Q: The target is a putative zinc ribbon domain-containing protein from Weissella muntiaci.

Target sequence: MEKFCQSCAMPLNTKNLGSEQDGSASMMYCELCYQNGVFTNPEISFTEMLAVGKAGIDQSSSNFITKFMLKALYPASLKRTTRFKNAH

Starting minibinder: QELEEMIEELRELIEKLRRLAEEGNYEEAVKELLIESEEDLDEIAKQMGIPSADALLAYFISFFPSLRDFMEYMLRQLERALEELEEEEEEEQ

Computed backbone of the complex, before any changes:
Amino acid sequence: MEKFCQSCAMPLNTKNLGSEQDGSASMMYCELCYQNGVFTNPEISFTEMLAVGKAGIDQSSSNFITKFMLKALYPASLKRTTRFKNAH
Amino acid sequence: QELEEMIEELRELIEKLRRLAEEGNYEEAVKELLIESEEDLDEIAKQMGIPSADALLAYFISFFPSLRDFMEYMLRQLERALEELEEEEEEEQ
């Protein structure tokens, strides 16, 4: 199982895994990005995903310094994912 | 008031980190940054099965060619955040 969702770069754990077409848990993607073997957001751009991820960080329970650190690191994290590592 | 407290806290952190970075003490600068985020990063690490906040931060540091590059990037981002907060404070006056 990957440590980060390979679509949105958010933390993966056994409670937020996506699903394959046969109903088994994804080893790479979270449930928000991937259901029944397909991406829920098939046309999302890198820039759109950046905004989504930063909003998710802002909604977390972390203190403001941690939130800022995570948002600063998020573009690099997203570029390292399987989904976006070859984006133009 | 809350905004003013965030600004002051961020100024103090930036001053500490910049002084350490100018002295070449990047490991100590990372430790100061970790102090501010350790509780939150520990919680995230637990969710991911990563041993600790230290291990998670080391993963993020690996995105950069060196500890110096990581700290200089983070300082630039913190300074930018401070500028944005200061502008927000002026608009509220």
């Amino acid at each position: 199982m990957e440590k980060f969702c390979q679509s949105c770069a958010m933390p993966l754990n056994t409670k937020n895994l996506g699903s394959e077409q046969d109903g088994s848990a994804s080893m790479m993607y979270c449930e928000l990005c991937y259901q029944n073997g397909v991406f829920t957001n098939p046309e999302i751009s890198f820039t759109e995903m950046l905004a989504v991820g930063k909003a998710g960080i802002d909604q977390s329970s972390s203190n403001f310094i941690t939130k800022f650190m995570l948002k600063a690191l998020y573009p690099a994290s997203l570029k390292r994912t399987t989904r976006f590592k070859n984006a133009h | 008031q809350e905004l003013e407290e965030m600004i002051e806290e961020l100024r103090e952190l930036i001053e500490k980190l910049r002084r350490l970075a100018e002295e070449g003490n990047y490991e100590e600068a990372v430790k100061e940054l970790l102090i501010e985020s350790e509780e939150d990063l520990d919680e995230i690490a637990k969710q991911m099965g990563i041993p600790s906040a230290d291990a998670l931060l080391a993963y993020f540091i690996s995105f950069f060619p060196s500890l110096r590059d990581f700290m200089e990037y983070m300082l630039r981002q913190l300074e930018r955040a401070l500028e944005e907060l200061e502008e927000e404070e002026e608009e509220e006056q």

A: Every structure and change in binding described here is computed, not measured.

Q: Is the binder swap A58D beneficial, detrimental or neutral?

A: Neutral, by prediction. Neither alanine nor aspartate at this helix 3 position keeps a steady contact with the target. The starting design remains the template that candidates are built on.

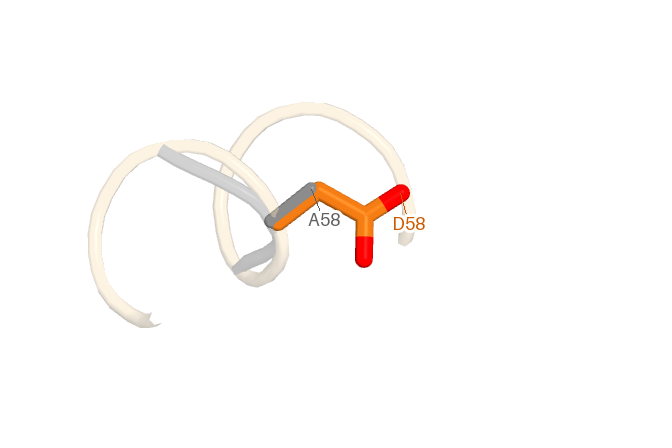
A58D, with the old side chain gray and the new one orange; target residues, blue in close-ups, are too distant to appear. Here and below, any dashes link polar atoms that lie close in one sampled model; a bond that most other predictions lack is treated as absent in the text.

Q: Is L41Q an improvement over the template?

A: No, it's a large predicted step backward. Leu41, in helix 2, grazes target Thr66 and Leu70. Glutamine only brushes target Met69, which binder Ser37 stops touching. Such light contacts hardly explain the loss; leucine may also support the binder's fold.

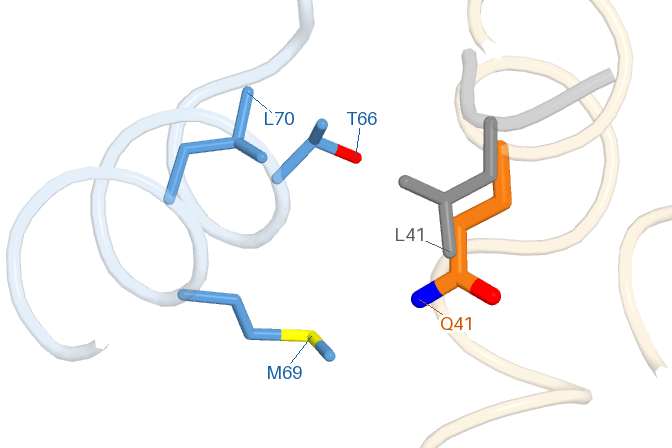
L41Q beside target Thr66, Met69 and Leu70.

Q: Would M6A+L33F+F63Y bind more weakly or more strongly?

A: More weakly, the prediction says. In helix 1, Ala6 gives up methionine's contact with target Phe64, and binder Glu9 loses it too. Phe33, in helix 2, adds target Ile65 to Met69. Tyr63, in helix 3, keeps target Ala76, Ser77 and Arg80 and adds a hydrogen bond to Ser77. Uncovering the target's Phe64 may outweigh these gains, but no swap is isolated.

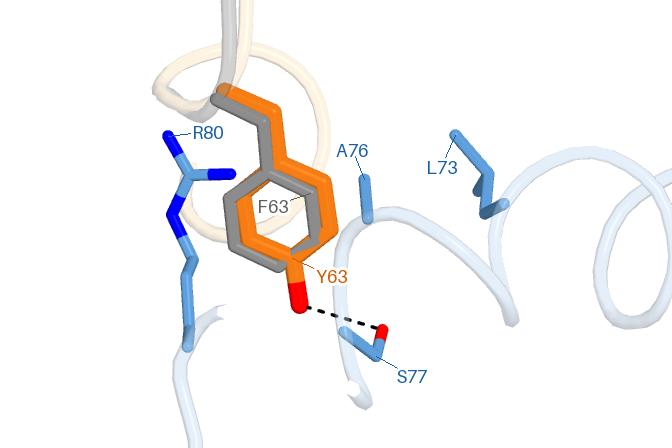
F63Y beside target Ala76, Ser77 and Arg80.

Q: Does L41N strengthen binding?

A: No, predicted binding gets much weaker, and the candidate has no reliable docked position. Both polar replacements for Leu41 fare badly, suggesting that this spot beside target Thr66 and Leu70 needs a hydrophobic side chain.

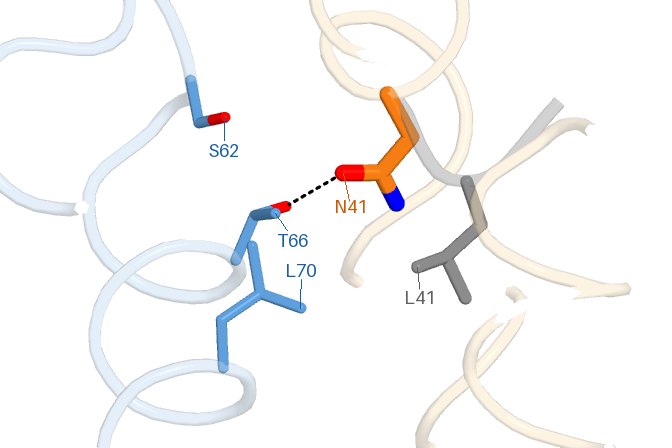
L41N near target Ser62, Thr66 and Leu70.

Q: Which label fits E43R?

A: Beneficial, as modelled. Glu43, in helix 2, has no lasting target contact, whereas arginine hydrogen-bonds to the target's loop residues Ser61 and Ser62. Its length and hydrogen-bond donors probably let it reach them. This candidate becomes the template.

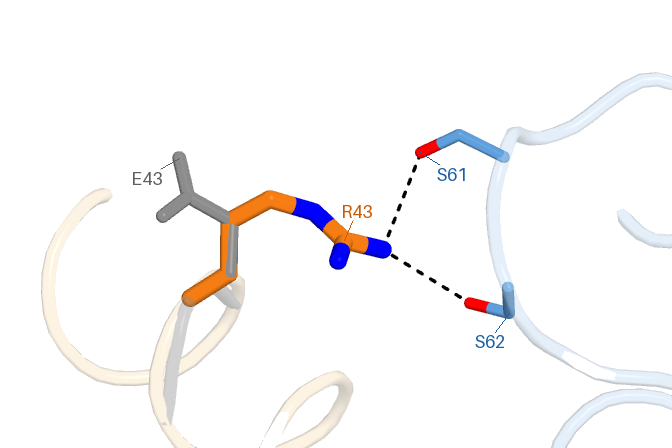
E43R with target Ser61 and Ser62.

Q: Does E9I+F63L+F64L improve on that template?

A: No, it's predicted to be far worse. Glu9 rests against target Phe64, which Ile9 merely skims. Leu63 still meets target Ala76, Ser77 and Arg80, and the binder's loop residue Leu64 still meets target Leu73. Binder Leu85 loses target Phe68, though other contacts form. Removing two neighboring rings may loosen packing, but the blame can't be assigned.

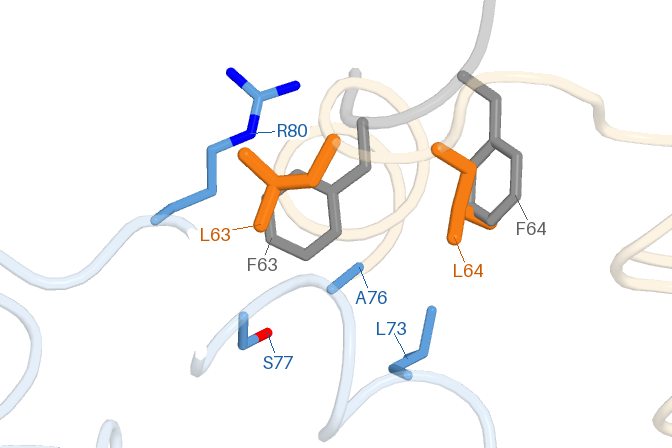
F63L and F64L beside target Leu73, Ala76, Ser77 and Arg80.

Q: Weaker or stronger with M6E+F63L+Y73F?

A: Much weaker, by prediction. Glu6 still lies against target Phe64, while Leu63 keeps target Ala76 and Arg80 but loses Ser77. In helix 4, Phe73 still touches target Ala72 but lacks the hydroxyl that bonds tyrosine to that residue's backbone. The missing bond is one plausible cause.

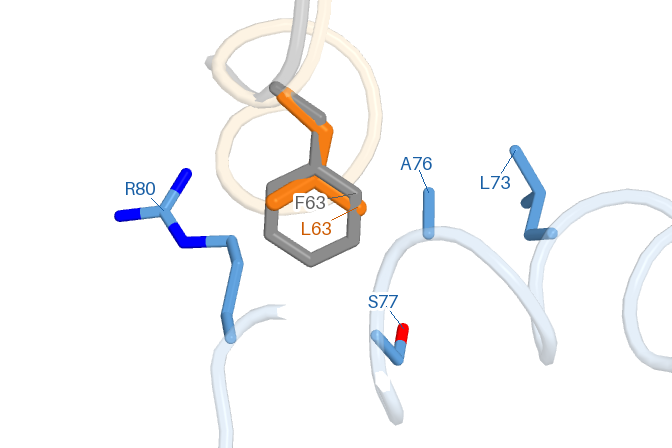
F63L near target Ala76, Ser77 and Arg80.

Q: Does E36Q+D40L+F60M tighten binding?

A: No, computed binding falls sharply, with no trustworthy pose to inspect. In the template, helix 2's Glu36 touches target Ile65 and bonds through backbone to Asn63. Asp40 hydrogen-bonds to target Asn63 and Thr66, and helix 3's Phe60 covers target Leu70 and Leu73. Leucine can't supply aspartate's side-chain bonds, though any of these swaps could contribute.

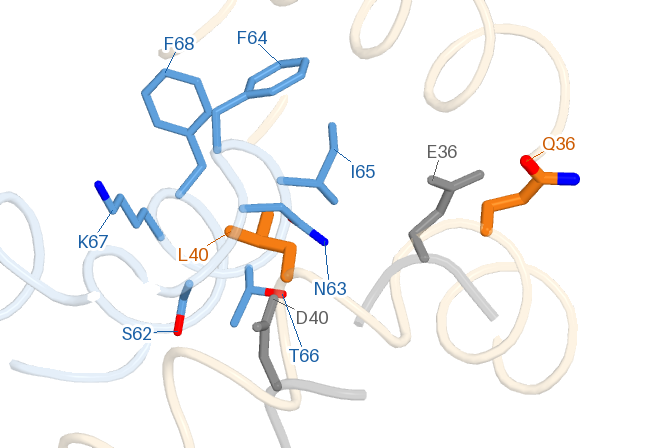
D40L and E36Q, laid onto the template's pose, near target Asn63, Ile65 and Thr66.

Q: How would you label L10Q+E36L+D40Q?

A: Strongly detrimental, in the model. Gln10, in helix 1, settles against target Phe64, where leucine grazes Phe64, Ile65 and Phe68. Leu36 retains glutamate's contacts. Gln40 still bonds to target Asn63 and Thr66 but misses the Asn63 backbone, and binder Arg43 loses both serine bonds. The longer, uncharged residue may upset this polar network, though the other swaps could matter too.

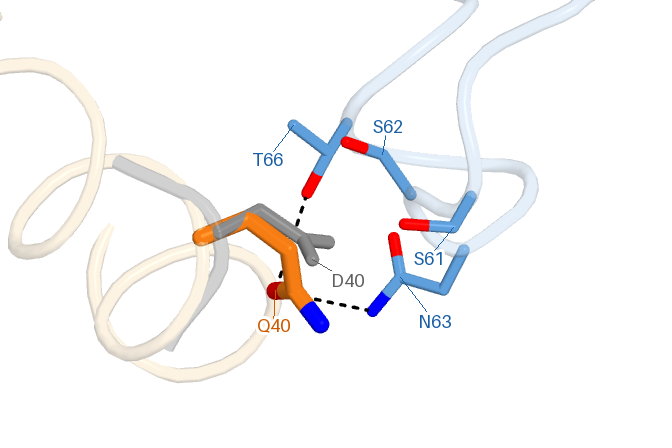
D40Q with target Ser61, Ser62, Asn63 and Thr66.

Q: Is M6I+D40S+F63P an improvement?

A: No, it's a big predicted setback. Ile6 keeps target Phe64. Ser40 bonds to target Ser62 instead of Asn63 and Thr66, and binder Arg43 loses Ser62. Pro63 retains only target Arg80 and may distort its helix. Every candidate replacing Asp40 so far does badly, although none changes it alone.

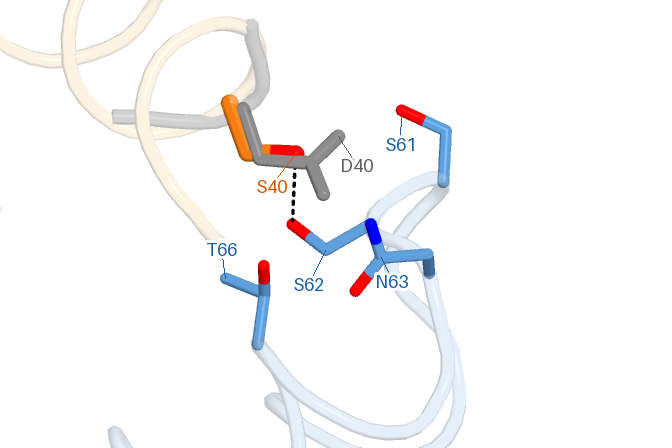
D40S with target Ser62, Asn63 and Thr66.

Q: Would M6E alone bind more weakly or more strongly?

A: More weakly, according to the prediction. Glutamate touches target Phe64 as methionine does, but a charged group is probably a poorer partner for that ring. Farther away, binder Phe63 loses target Ala76.

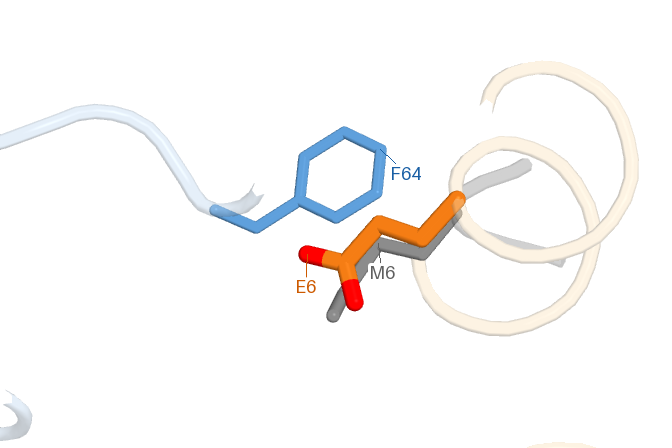
M6E against target Phe64.

Q: Does S37T strengthen binding?

A: No, modelled binding stays about the same. In helix 2, threonine keeps serine's contacts with target Thr66 and Met69 and adds Ile65, while binder Leu41 gains Met69. The extra methyl seems to fit without helping, so the template keeps serine.

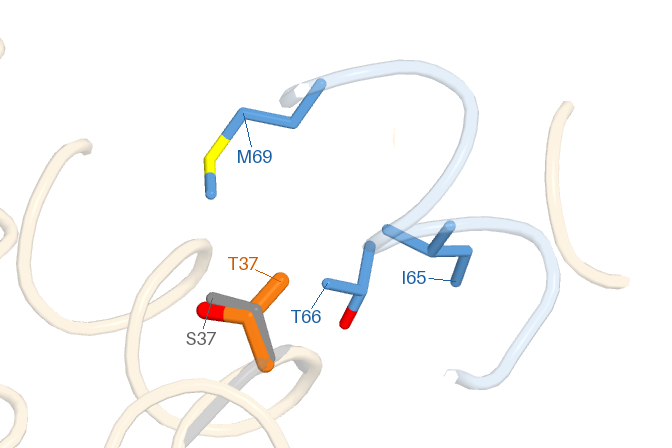
S37T among target Ile65, Thr66 and Met69.

Q: Beneficial, detrimental or neutral for L10G+M74R+L78I?

A: Heavily detrimental, by prediction, and no dependable pose emerges. In the template, Met74 of helix 4 sits against target Met69, Ala72 and Leu73, while Leu10 and Leu78 skim target Phe68. Arginine would bring charge into a greasy patch, and glycine could destabilize helix 1, but their effects can't be separated.

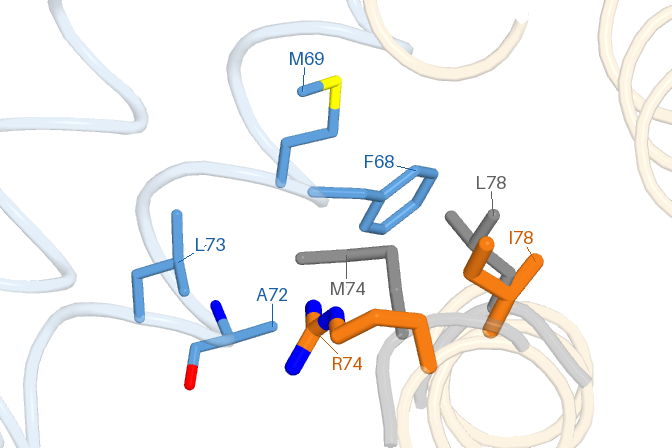
M74R and L78I, laid onto the template's pose, near target Phe68, Met69, Ala72 and Leu73.

Q: Does M6E+M48A+F63L improve on the template?

A: Yes, it's a predicted improvement and becomes the new template. Glu6 keeps target Phe64, and Leu63 keeps target Ala76, Ser77 and Arg80. Ala48, at the end of helix 2, retains methionine's packing on target Lys3, Phe4 and Pro11 but loses its backbone bond to Lys3. Binder Gln47 gains target Pro11 and a backbone bond to Asn13, and binder Ile50 picks up Lys3.

Since M6E alone hurts, the gain presumably comes from the other swaps or the combination. A smaller residue 48 may let this region settle closer, but M48A is never tried alone.

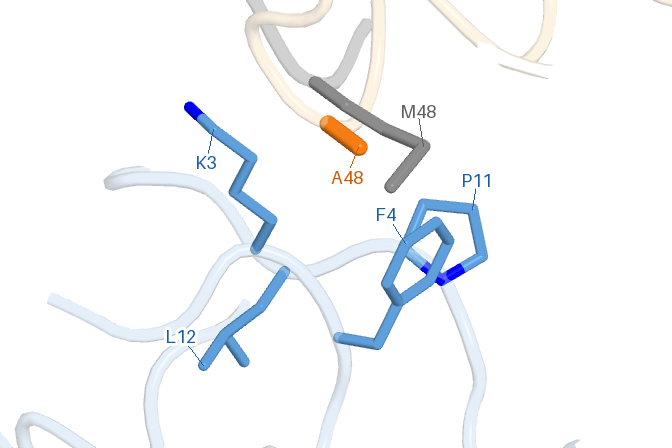
M48A beside target Lys3, Phe4, Pro11 and Leu12.

Q: Weaker or stronger with Q77L?

A: Far weaker, as computed. Both side chains at this helix 4 position touch target Ala72, and contact with target Met69 shifts from binder Ser37 to Leu41. The same shift accompanies other setbacks, but the contacts don't clearly explain so large a drop.

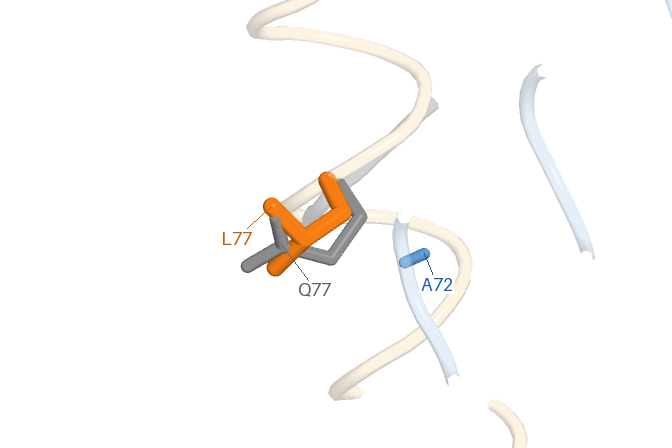
Q77L beside target Ala72.

Q: Does Y59H make binding stronger?

A: No, it's expected to stay roughly level. In helix 3, histidine packs against target Phe4 as tyrosine does, so either ring seems adequate. Binder Leu56 gains Phe4 and Leu63 gains a backbone bond to target Arg80, without evident benefit. The template keeps Tyr59.

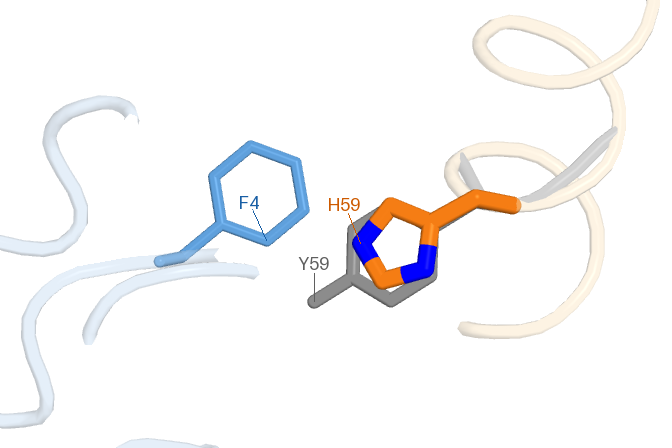
Y59H against target Phe4.

Q: Which design is best overall?

A: The one carrying M6E+E43R+M48A+F63L, which is predicted to bind far better than the start, with a confidently modelled interface.

Final sequence: QELEEEIEELRELIEKLRRLAEEGNYEEAVKELLIESEEDLDRIAKQAGIPSADALLAYFISLFPSLRDFMEYMLRQLERALEELEEEEEEEQ

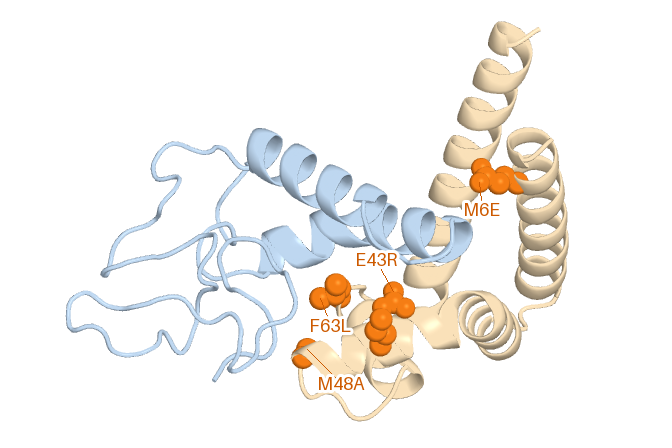
The final complex, with the target pale blue, the binder pale orange and the changed side chains as orange spheres.

Q: What does this target want from a binder?

A: The predictions favor hydrophobic cover for the target's helical stretch from Phe64 to Leu73, supplied by binder Leu13, Leu33, Phe60, Phe64 and Met74. Beside it, they favor hydrogen bonds: binder Asp40 to target Asn63 and Thr66, Arg43 to target Ser61 and Ser62, and Tyr73 to the backbone of target Ala72. Near target Lys3, Phe4 and Pro11, a small residue 48 works in combination with Leu63, and tyrosine or histidine serves at 59.

They argue against polar residues at binder position 41, leucine in place of Gln77, and Glu6 as a lone swap. Replacing Asp40, Tyr73 or Met74 also looks risky, though that evidence comes only from combined swaps. Extra contacts alone don't guarantee better predicted binding.